Minibinder mutants against a DUF5071 domain-containing protein from Bacillales

Target sequence: MENKITELLAALNWHRSQEDQDLAVQELIKYKDEIIHNLISETSKEQWLNVIRIIDKLDISYQINAVPQMLLLLADLNWPGALPAVEIMKRLEIDSIKYYIEDTLRRADKENDTIWIAWIKYLIEEMNVASDFHEYKYILKKAEW

Starting binder sequence: SLSKREVYRKRLINIVRRFIANGGLDPDHFEELLIHFSDGFEELVEEFLAVGRPLLDAGDLEQFEREADEFIEKLEAAQ

Here is the predicted structure of the unmutated complex.
């Protein structure tokens, strides 16, 4: 099973044939319970676009579970899959993901990553939920491009 | 605090500079990102991509970077 998942994840690489990539996306959906918490952290940039394709095909509860991983991509929206990840998160209910955004803001603040803070602030603005993060204005004001 | 226009300007500049720093890895995504965030600067973005995208497709990163520097200067000068 782990060897199968490892092989399928490797096949997500954008240098592989489109047929290999598409098959791996479909097959990895069967392993959603095993992979959902580590999809970004256990892959590389060349796989992330397909990782987000997988998440986009899953039920909303799995998409919510993937939010901590998708928020890692907001460190730099130049990273593959980052903009599609924003689009997924925008469709989710704020009450379901608010804790994950708060936790990521605290991490970005601890790392003094003002660009990551700026992209998370962008997400908050796109979701129209700035009022839910009033207590985090001390972090959000550090956003800087 | 910065005006919305100044935020949008700096965001576009950041996108271009990070793309170059990352070695021009994903031109399709870069183009999509610039267009997505082009509000207020649409003509400048369109002009830049019309020249810059063919250079990326040709692998001419040196000339692309010169065009990107010129684009940044135009963004900084735009009112």
């Amino acid at each position: 099973m782990e060897n199968k998942i490892t092989e399928l994840l490797a096949a997500l690489n954008w240098h592989r044939s489109q047929e290999d990539q598409d098959l791996a996306v479909q097959e990895l959906i069967k392993y959603k319970d095993e992979i959902i918490h580590n999809l970004i952290s256990e892959t590389s940039k060349e796989q992330w676009l397909n990782v987000i394709r997988i998440i986009d095909k899953l039920d909303i509860s799995y998409q919510i579970n993937a939010v901590p991983q998708m928020l890692l991509l907001l460190a730099d929206l130049n990273w593959p899959g980052a903009l599609p990840a924003v689009e997924i998160m925008k469709r989710l209910e704020i009450d379901s993901i608010k804790y994950y955004i708060e936790d990521t803001l605290r991490r970005a603040d601890k790392e003094n990553d003002t660009i990551w803070i700026a992209w998370i602030k962008y997400l908050i603005e796109e979701m129209n939920v700035a009022s839910d993060f009033h207590e985090y204005k001390y972090i959000l004001k550090k956003a800087e491009w | 605090s910065l005006s919305k226009r100044e935020v949008y300007r700096k965001r576009l500049i950041n996108i271009v500079r990070r793309f170059i720093a990352n070695g021009g890895l994903d031109p399709d995504h870069f183009e999509e990102l610039l267009i997505h965030f082009s509000d207020g600067f649409e003509e400048l973005v369109e002009e830049f991509l019309a020249v810059g995208r063919p250079l990326l497709d040709a692998g001419d990163l040196e000339q692309f970077e010169r065009e990107a520097d010129e684009f940044i200067e135009k963004l900084e000068a735009a009112q």

Every structure and outcome here is a computed prediction, and none has been measured at the bench.

Mutant 1. Versus the parent (the best design so far, here the starting binder), Phe19→Leu is predicted to bind far worse. Phe19, in the binder's first helix, only grazes target Asn78, yet with leucine no reliable complex emerges. So faint a contact does not explain the loss; the ring may instead support the binder's own fold.

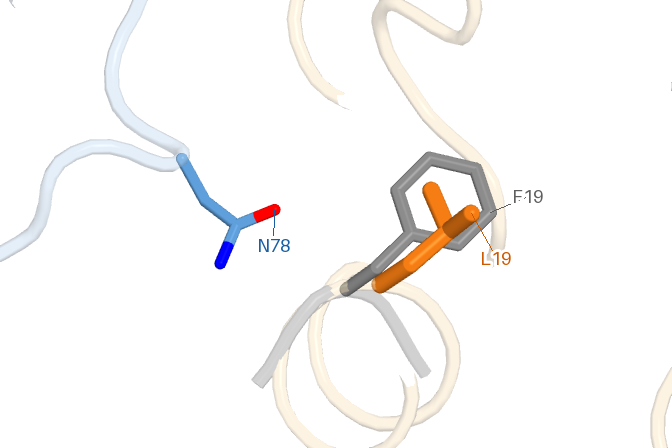
Phe19→Leu overlaid on the parent's pose near target Asn78, with the old side chain gray, the new one orange and target residues blue. The close-ups each come from a single predicted structure, whose polar contacts are dashed; only those that persist from model to model count as bonds in the text.

Mutant 2. Asn14→His is predicted to enhance affinity. Asn14, in the first helix, rests against target Trp145. Histidine keeps that contact and also reaches target Ile115, while binder Leu33 picks up target Leu83. The flat imidazole probably covers this nonpolar patch better than a small amide does. This mutant becomes the parent.

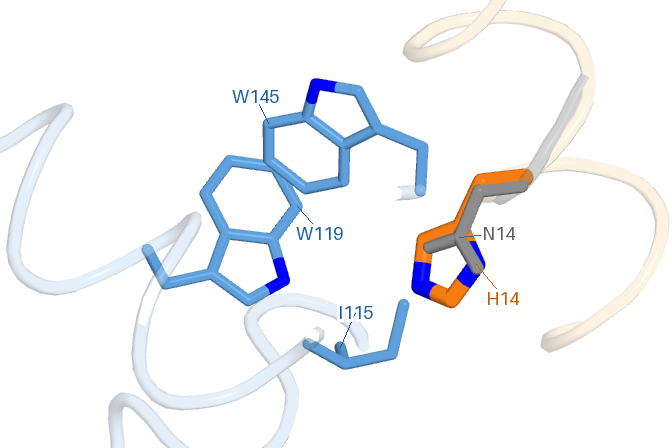
Asn14→His with target Ile115, Trp119 and Trp145.

Mutant 3. In terms of predicted binding, Leu33→Asn is a large step backward from the parent. Leu33, in the second helix, lies against target Leu77, Asn78 and Leu83, and the mutant has no dependable binding pose. A shorter, polar side chain seems a poor match for a site bordered by leucines.

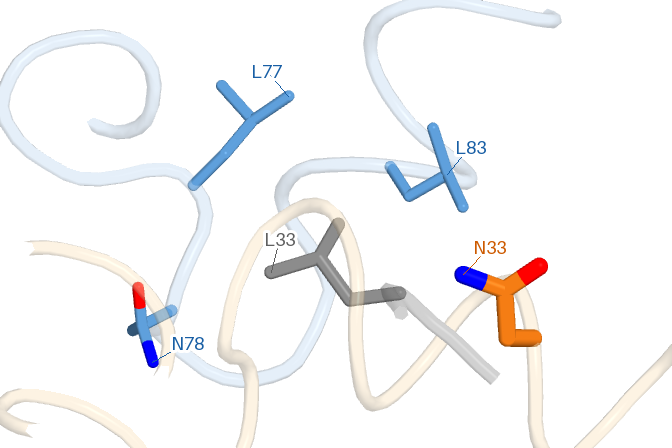
Leu33→Asn overlaid on the parent's pose, with target Leu77, Asn78 and Leu83.

Mutant 4. In the modelled complex, Arg11→Met binds far less favorably than the parent. Arg11, in the first helix, lies against target Trp119 and Trp145. Methionine touches both as well, so the contacts alone do not account for the drop. A plausible difference is arginine's flat, positively charged guanidinium group, which interacts well with aromatic rings.

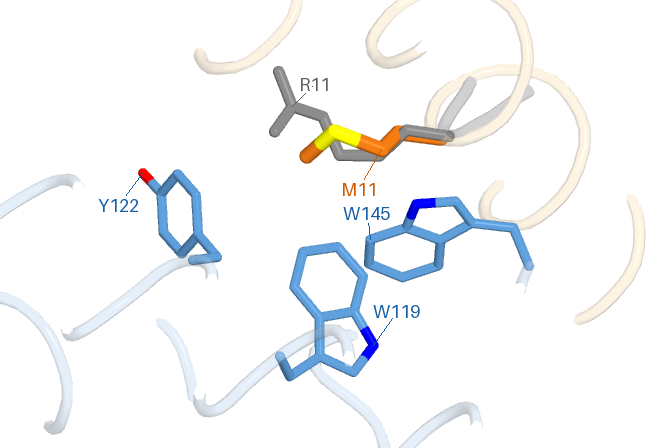
Arg11→Met with target Trp119, Tyr122 and Trp145.

Mutant 5. Leu33→Met greatly weakens predicted binding to the target. The parent's contacts with target Leu77, Asn78 and Leu83 give way to an uncertain pose. Methionine is nonpolar but unbranched and flexible. Taken with the asparagine mutant, this suggests that the site needs leucine's particular shape as well as its hydrophobicity.

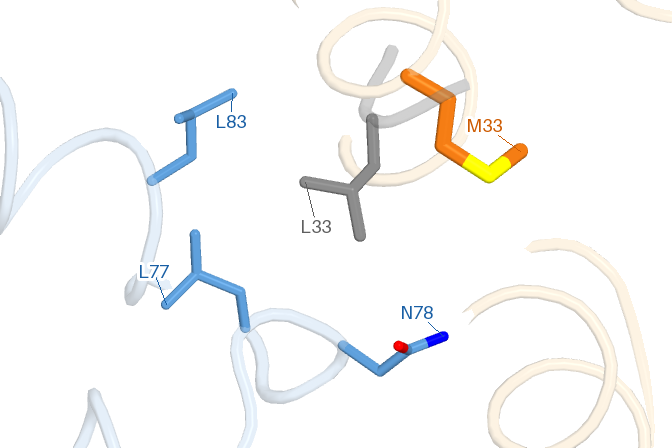
Leu33→Met overlaid on the parent's pose, with target Leu77, Asn78 and Leu83.

Mutant 6. Between the parent and Ile15→His, the predicted better binder is the parent, by a wide margin. Ile15, in the first helix, hydrogen-bonds through its backbone to target Asn78 and sets its side chain against target Trp119. The mutant cannot be placed with confidence. Histidine has the same backbone, so its polar ring probably fits badly where the helix approaches the target this closely.

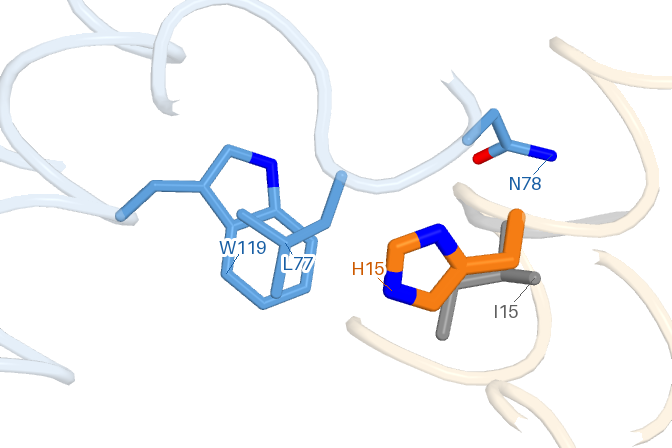
Ile15→His overlaid on the parent's pose, with target Leu77, Asn78 and Trp119.

Mutant 7. Versus the parent, Phe37→Gln/Leu61→Asp is predicted to bind about equally well. Phe37, in the second helix, touches target Leu77, Trp119 and Tyr122. Glutamine keeps only Tyr122 but adds a hydrogen bond to it. Position 61, in the fourth helix, makes no lasting target contact in either form. Elsewhere, binder Leu25 gains target Pro80 and binder Glu32 gains target Leu83, which Leu33 loses. These changes may offset one another, though the replacements are not tested separately. Neither is kept.

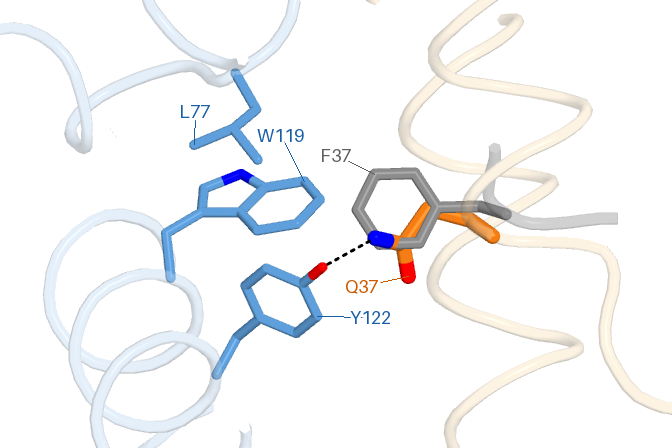
Phe37→Gln with target Leu77, Trp119 and Tyr122.

Mutant 8. Arg11→Val is predicted to reduce affinity sharply. Valine still touches target Trp119 but loses Trp145, and the binder settles into a different pose. It has neither arginine's reach nor its charge. Since the longer methionine also fares badly, length is unlikely to be the whole explanation.

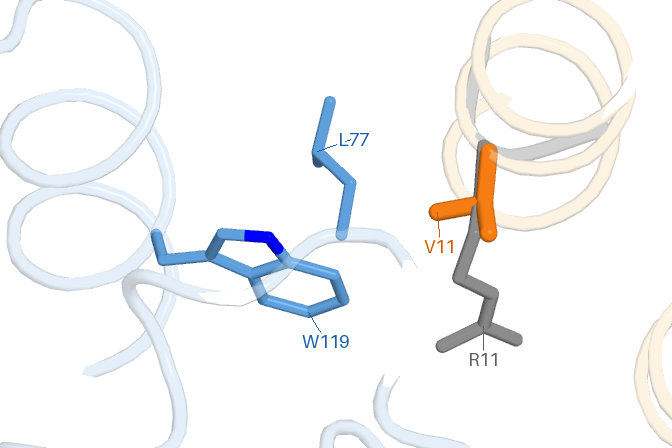
Arg11→Val with the parent laid onto the new pose, near target Leu77 and Trp119.

Mutant 9. In terms of predicted binding, His29→Asn is an improvement over the parent. His29, in the second helix, hydrogen-bonds to the backbone of target Leu77 and Trp79 and leans on Asn78. Asparagine bonds to the backbone of Leu77 and Asn78 instead, and its compact amide may suit this loop better. Binder His36 loses target Leu83, while binder Leu25 gains Pro80 and binder Glu32 gains Leu83. Those gains also appear in mutant 7 without a net benefit, so they may not be decisive. Asn29 joins His14 in the new parent.

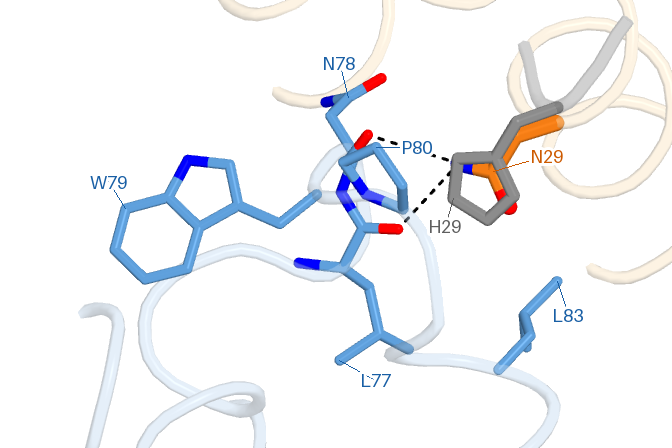
His29→Asn with target Leu77, Asn78, Trp79, Pro80 and Leu83.

Mutant 10. In the modelled complex, Lys10→Glu/Arg18→Glu binds far less favorably than the parent. Both positions are in the first helix, where Lys10 now only brushes target Trp145 and Arg18 lies against target Asp76 in a salt bridge. No credible pose remains after the charge reversals. Glu18 would face a like charge, which is a likely cause, but the pair does not separate this from the effect of Glu10.

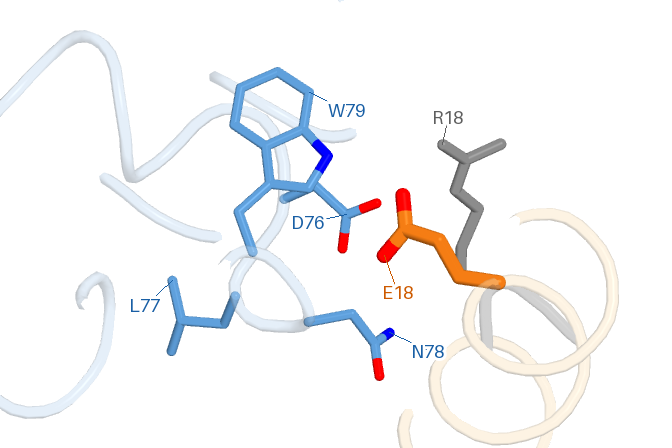
Arg18→Glu overlaid on the parent's pose, with target Asp76, Leu77, Asn78 and Trp79.

Mutant 11. Lys10→Ser weakens predicted binding to the target. Both side chains make only marginal contact with target Trp145, so the contacts offer no explanation. Lysine may help through its positive charge or its greater tendency to form helix. The loss also suggests that position 10 could share the blame in mutant 10.

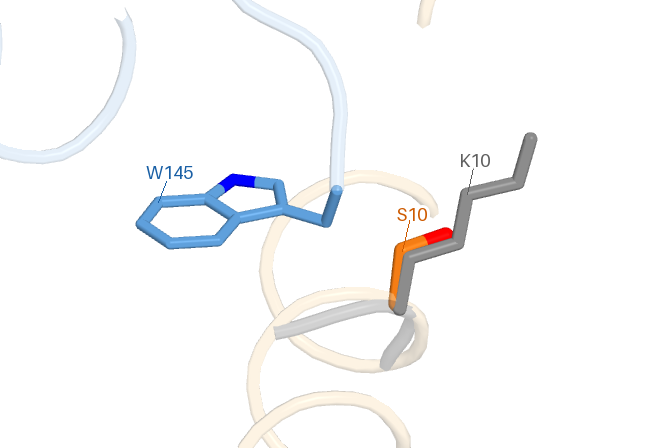
Lys10→Ser with target Trp145.

Mutant 12. Between the parent and Arg11→Tyr/Ile15→Asn, the predictions strongly favor the parent. Arg11 and Ile15 both rest on target Trp119, with Arg11 also meeting Trp145 and Ile15 bonding to Asn78. The mutant's placement is unreliable. It removes a positive charge and makes a nonpolar contact polar, and either could be responsible, since each position has already proved sensitive alone.

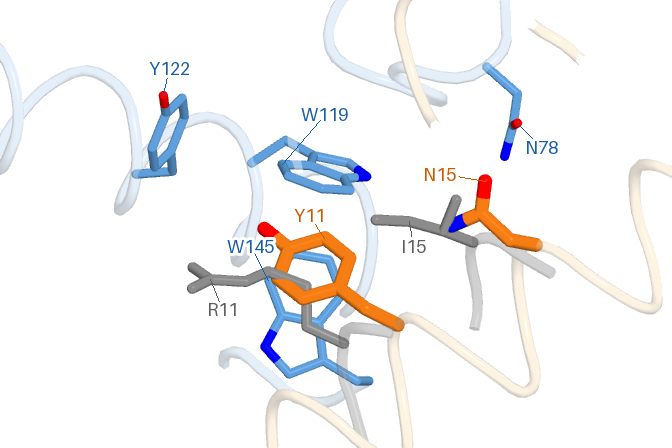
Arg11→Tyr/Ile15→Asn overlaid on the parent's pose, with target Asn78, Trp119, Tyr122 and Trp145.

Mutant 13. Versus the parent, Arg11→Ala is predicted to bind far worse. A methyl group can hardly cover target Trp119 and Trp145 as arginine does, and no well-defined complex forms. Every replacement tried here lacks the guanidinium group, which supports the inference that this tryptophan pair favors a long, cationic side chain.

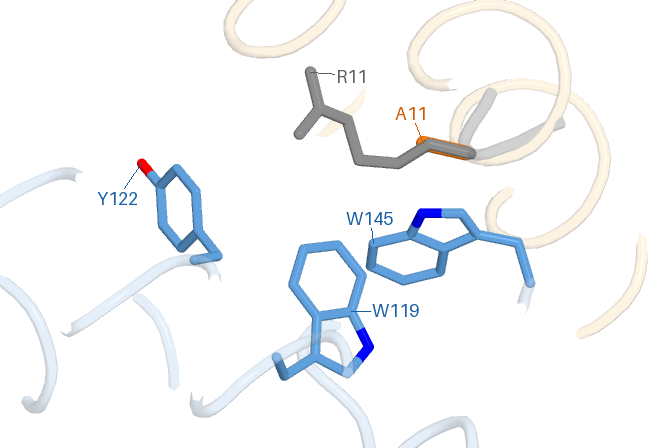
Arg11→Ala overlaid on the parent's pose, with target Trp119, Tyr122 and Trp145.

Mutant 14. Asp26→Leu is predicted to reduce affinity greatly. Asp26, in the loop between the binder's first two helices, sits against target Trp14. Leucine might seem a natural partner for tryptophan, but it yields no trustworthy pose. Aspartate often stabilizes turns and helix starts, so it may shape the loop that also presents binder Leu25 to the target.

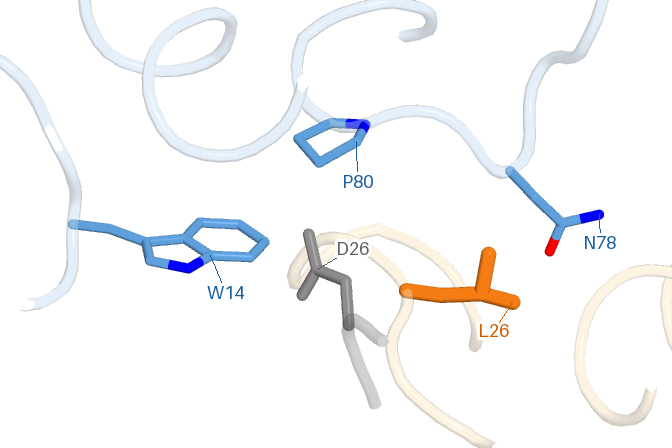
Asp26→Leu overlaid on the parent's pose, with target Trp14, Asn78 and Pro80.

Mutant 15. In terms of predicted binding, Ser3→Thr/His36→Arg is a gain over the parent. Position 3, early in the first helix, has no persistent target contact with either residue. His36, in the second helix, hydrogen-bonds to target Tyr122 in this parent. Arginine keeps that bond and adds a salt bridge to target Glu87, as its length and charge allow. The bridge is a plausible source of the gain, though neither replacement is tested alone. Both pass into the new parent.

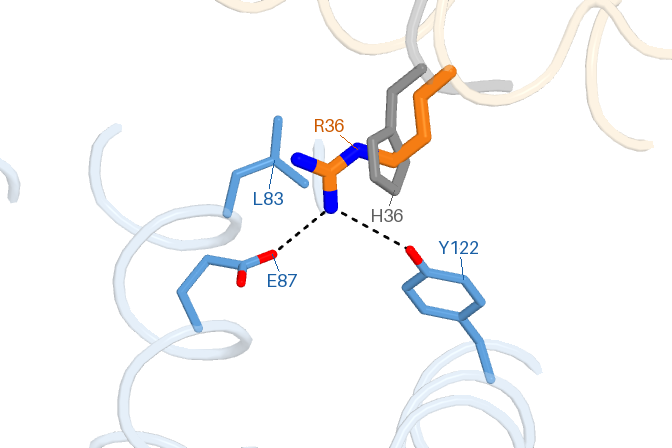
His36→Arg with target Leu83, Glu87 and Tyr122.

Mutant 16. In the modelled complex, Arg66→Ile binds about as favorably as the parent. Position 66 is in the fourth helix, and neither side chain stays in touch with the target. That probably explains why losing this arginine costs so little compared with losing Arg11. The replacement is not kept.

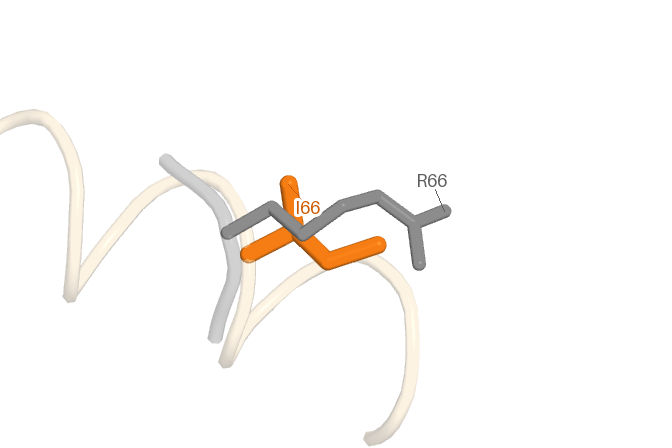
Arg66→Ile, with no target residue close enough to draw.

Mutant 17. Val51→Lys/Asp69→Glu leaves predicted binding essentially unchanged. The positions lie in the third and fourth helices, and neither has a sustained target contact before or after. The pair appears to be tolerated because it is away from the interface. The parent stands.

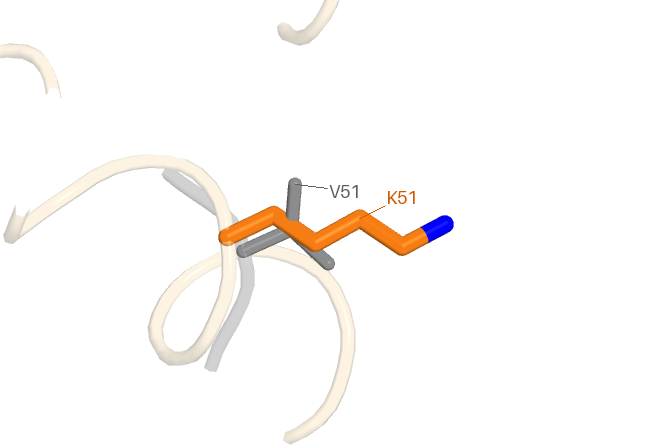
Val51→Lys, with no target residue close enough to draw.

The best design overall is mutant 15, which carries Ser3→Thr/Asn14→His/His29→Asn/His36→Arg relative to the start. It is predicted to bind far better than the starting binder, with a confidently modelled interface.

Final binder sequence: SLTKREVYRKRLIHIVRRFIANGGLDPDNFEELLIRFSDGFEELVEEFLAVGRPLLDAGDLEQFEREADEFIEKLEAAQ

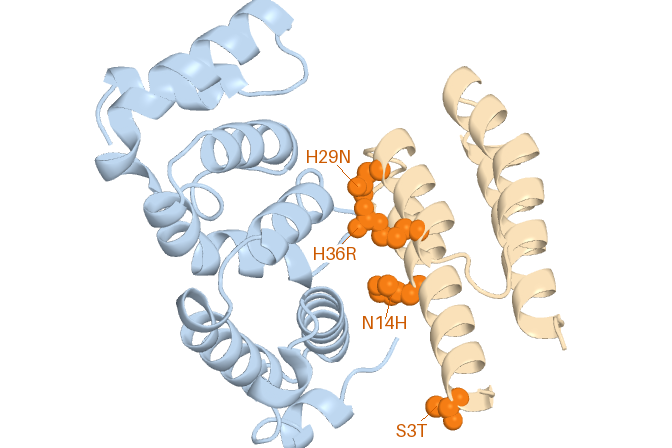
The whole final complex, with the target pale blue, the binder pale orange and the side chains that differ from the start as orange spheres.

The predictions favor a binder that meets this target with its first two helices and the loop between them. At the target's aromatic patch, they favor Arg11 against Trp119 and Trp145, a histidine ring at 14 against Ile115 and Trp145, and nonpolar Ile15 against Trp119. Around the target loop from Asp76 to Pro80, the favored design has Arg18 and Asn22 engaging Asp76, the Ile15 backbone bonding to Asn78, and a small amide at 29 bonding to the backbone of Leu77 and Asn78. Leu33 fits against target Leu77, Asn78 and Leu83, with binder Glu32 also touching Leu83. In the binder's loop, Leu25 covers target Trp14, Lys45 and Pro80, and Asp26 also meets Trp14. A long, positive side chain at 36 reaches target Glu87 and Tyr122. Phe37 rests on Trp119 and Tyr122, though glutamine is tolerated there in a paired replacement.

The predictions disfavor uncharged substitutes for Arg11, polar residues at 15, asparagine or methionine at 33, leucine at 26, and glutamates at 10 and 18 together. They also favor keeping Lys10 and Phe19, although both have little contact with the target. The replacements tried in the third and fourth helices bring no predicted gain.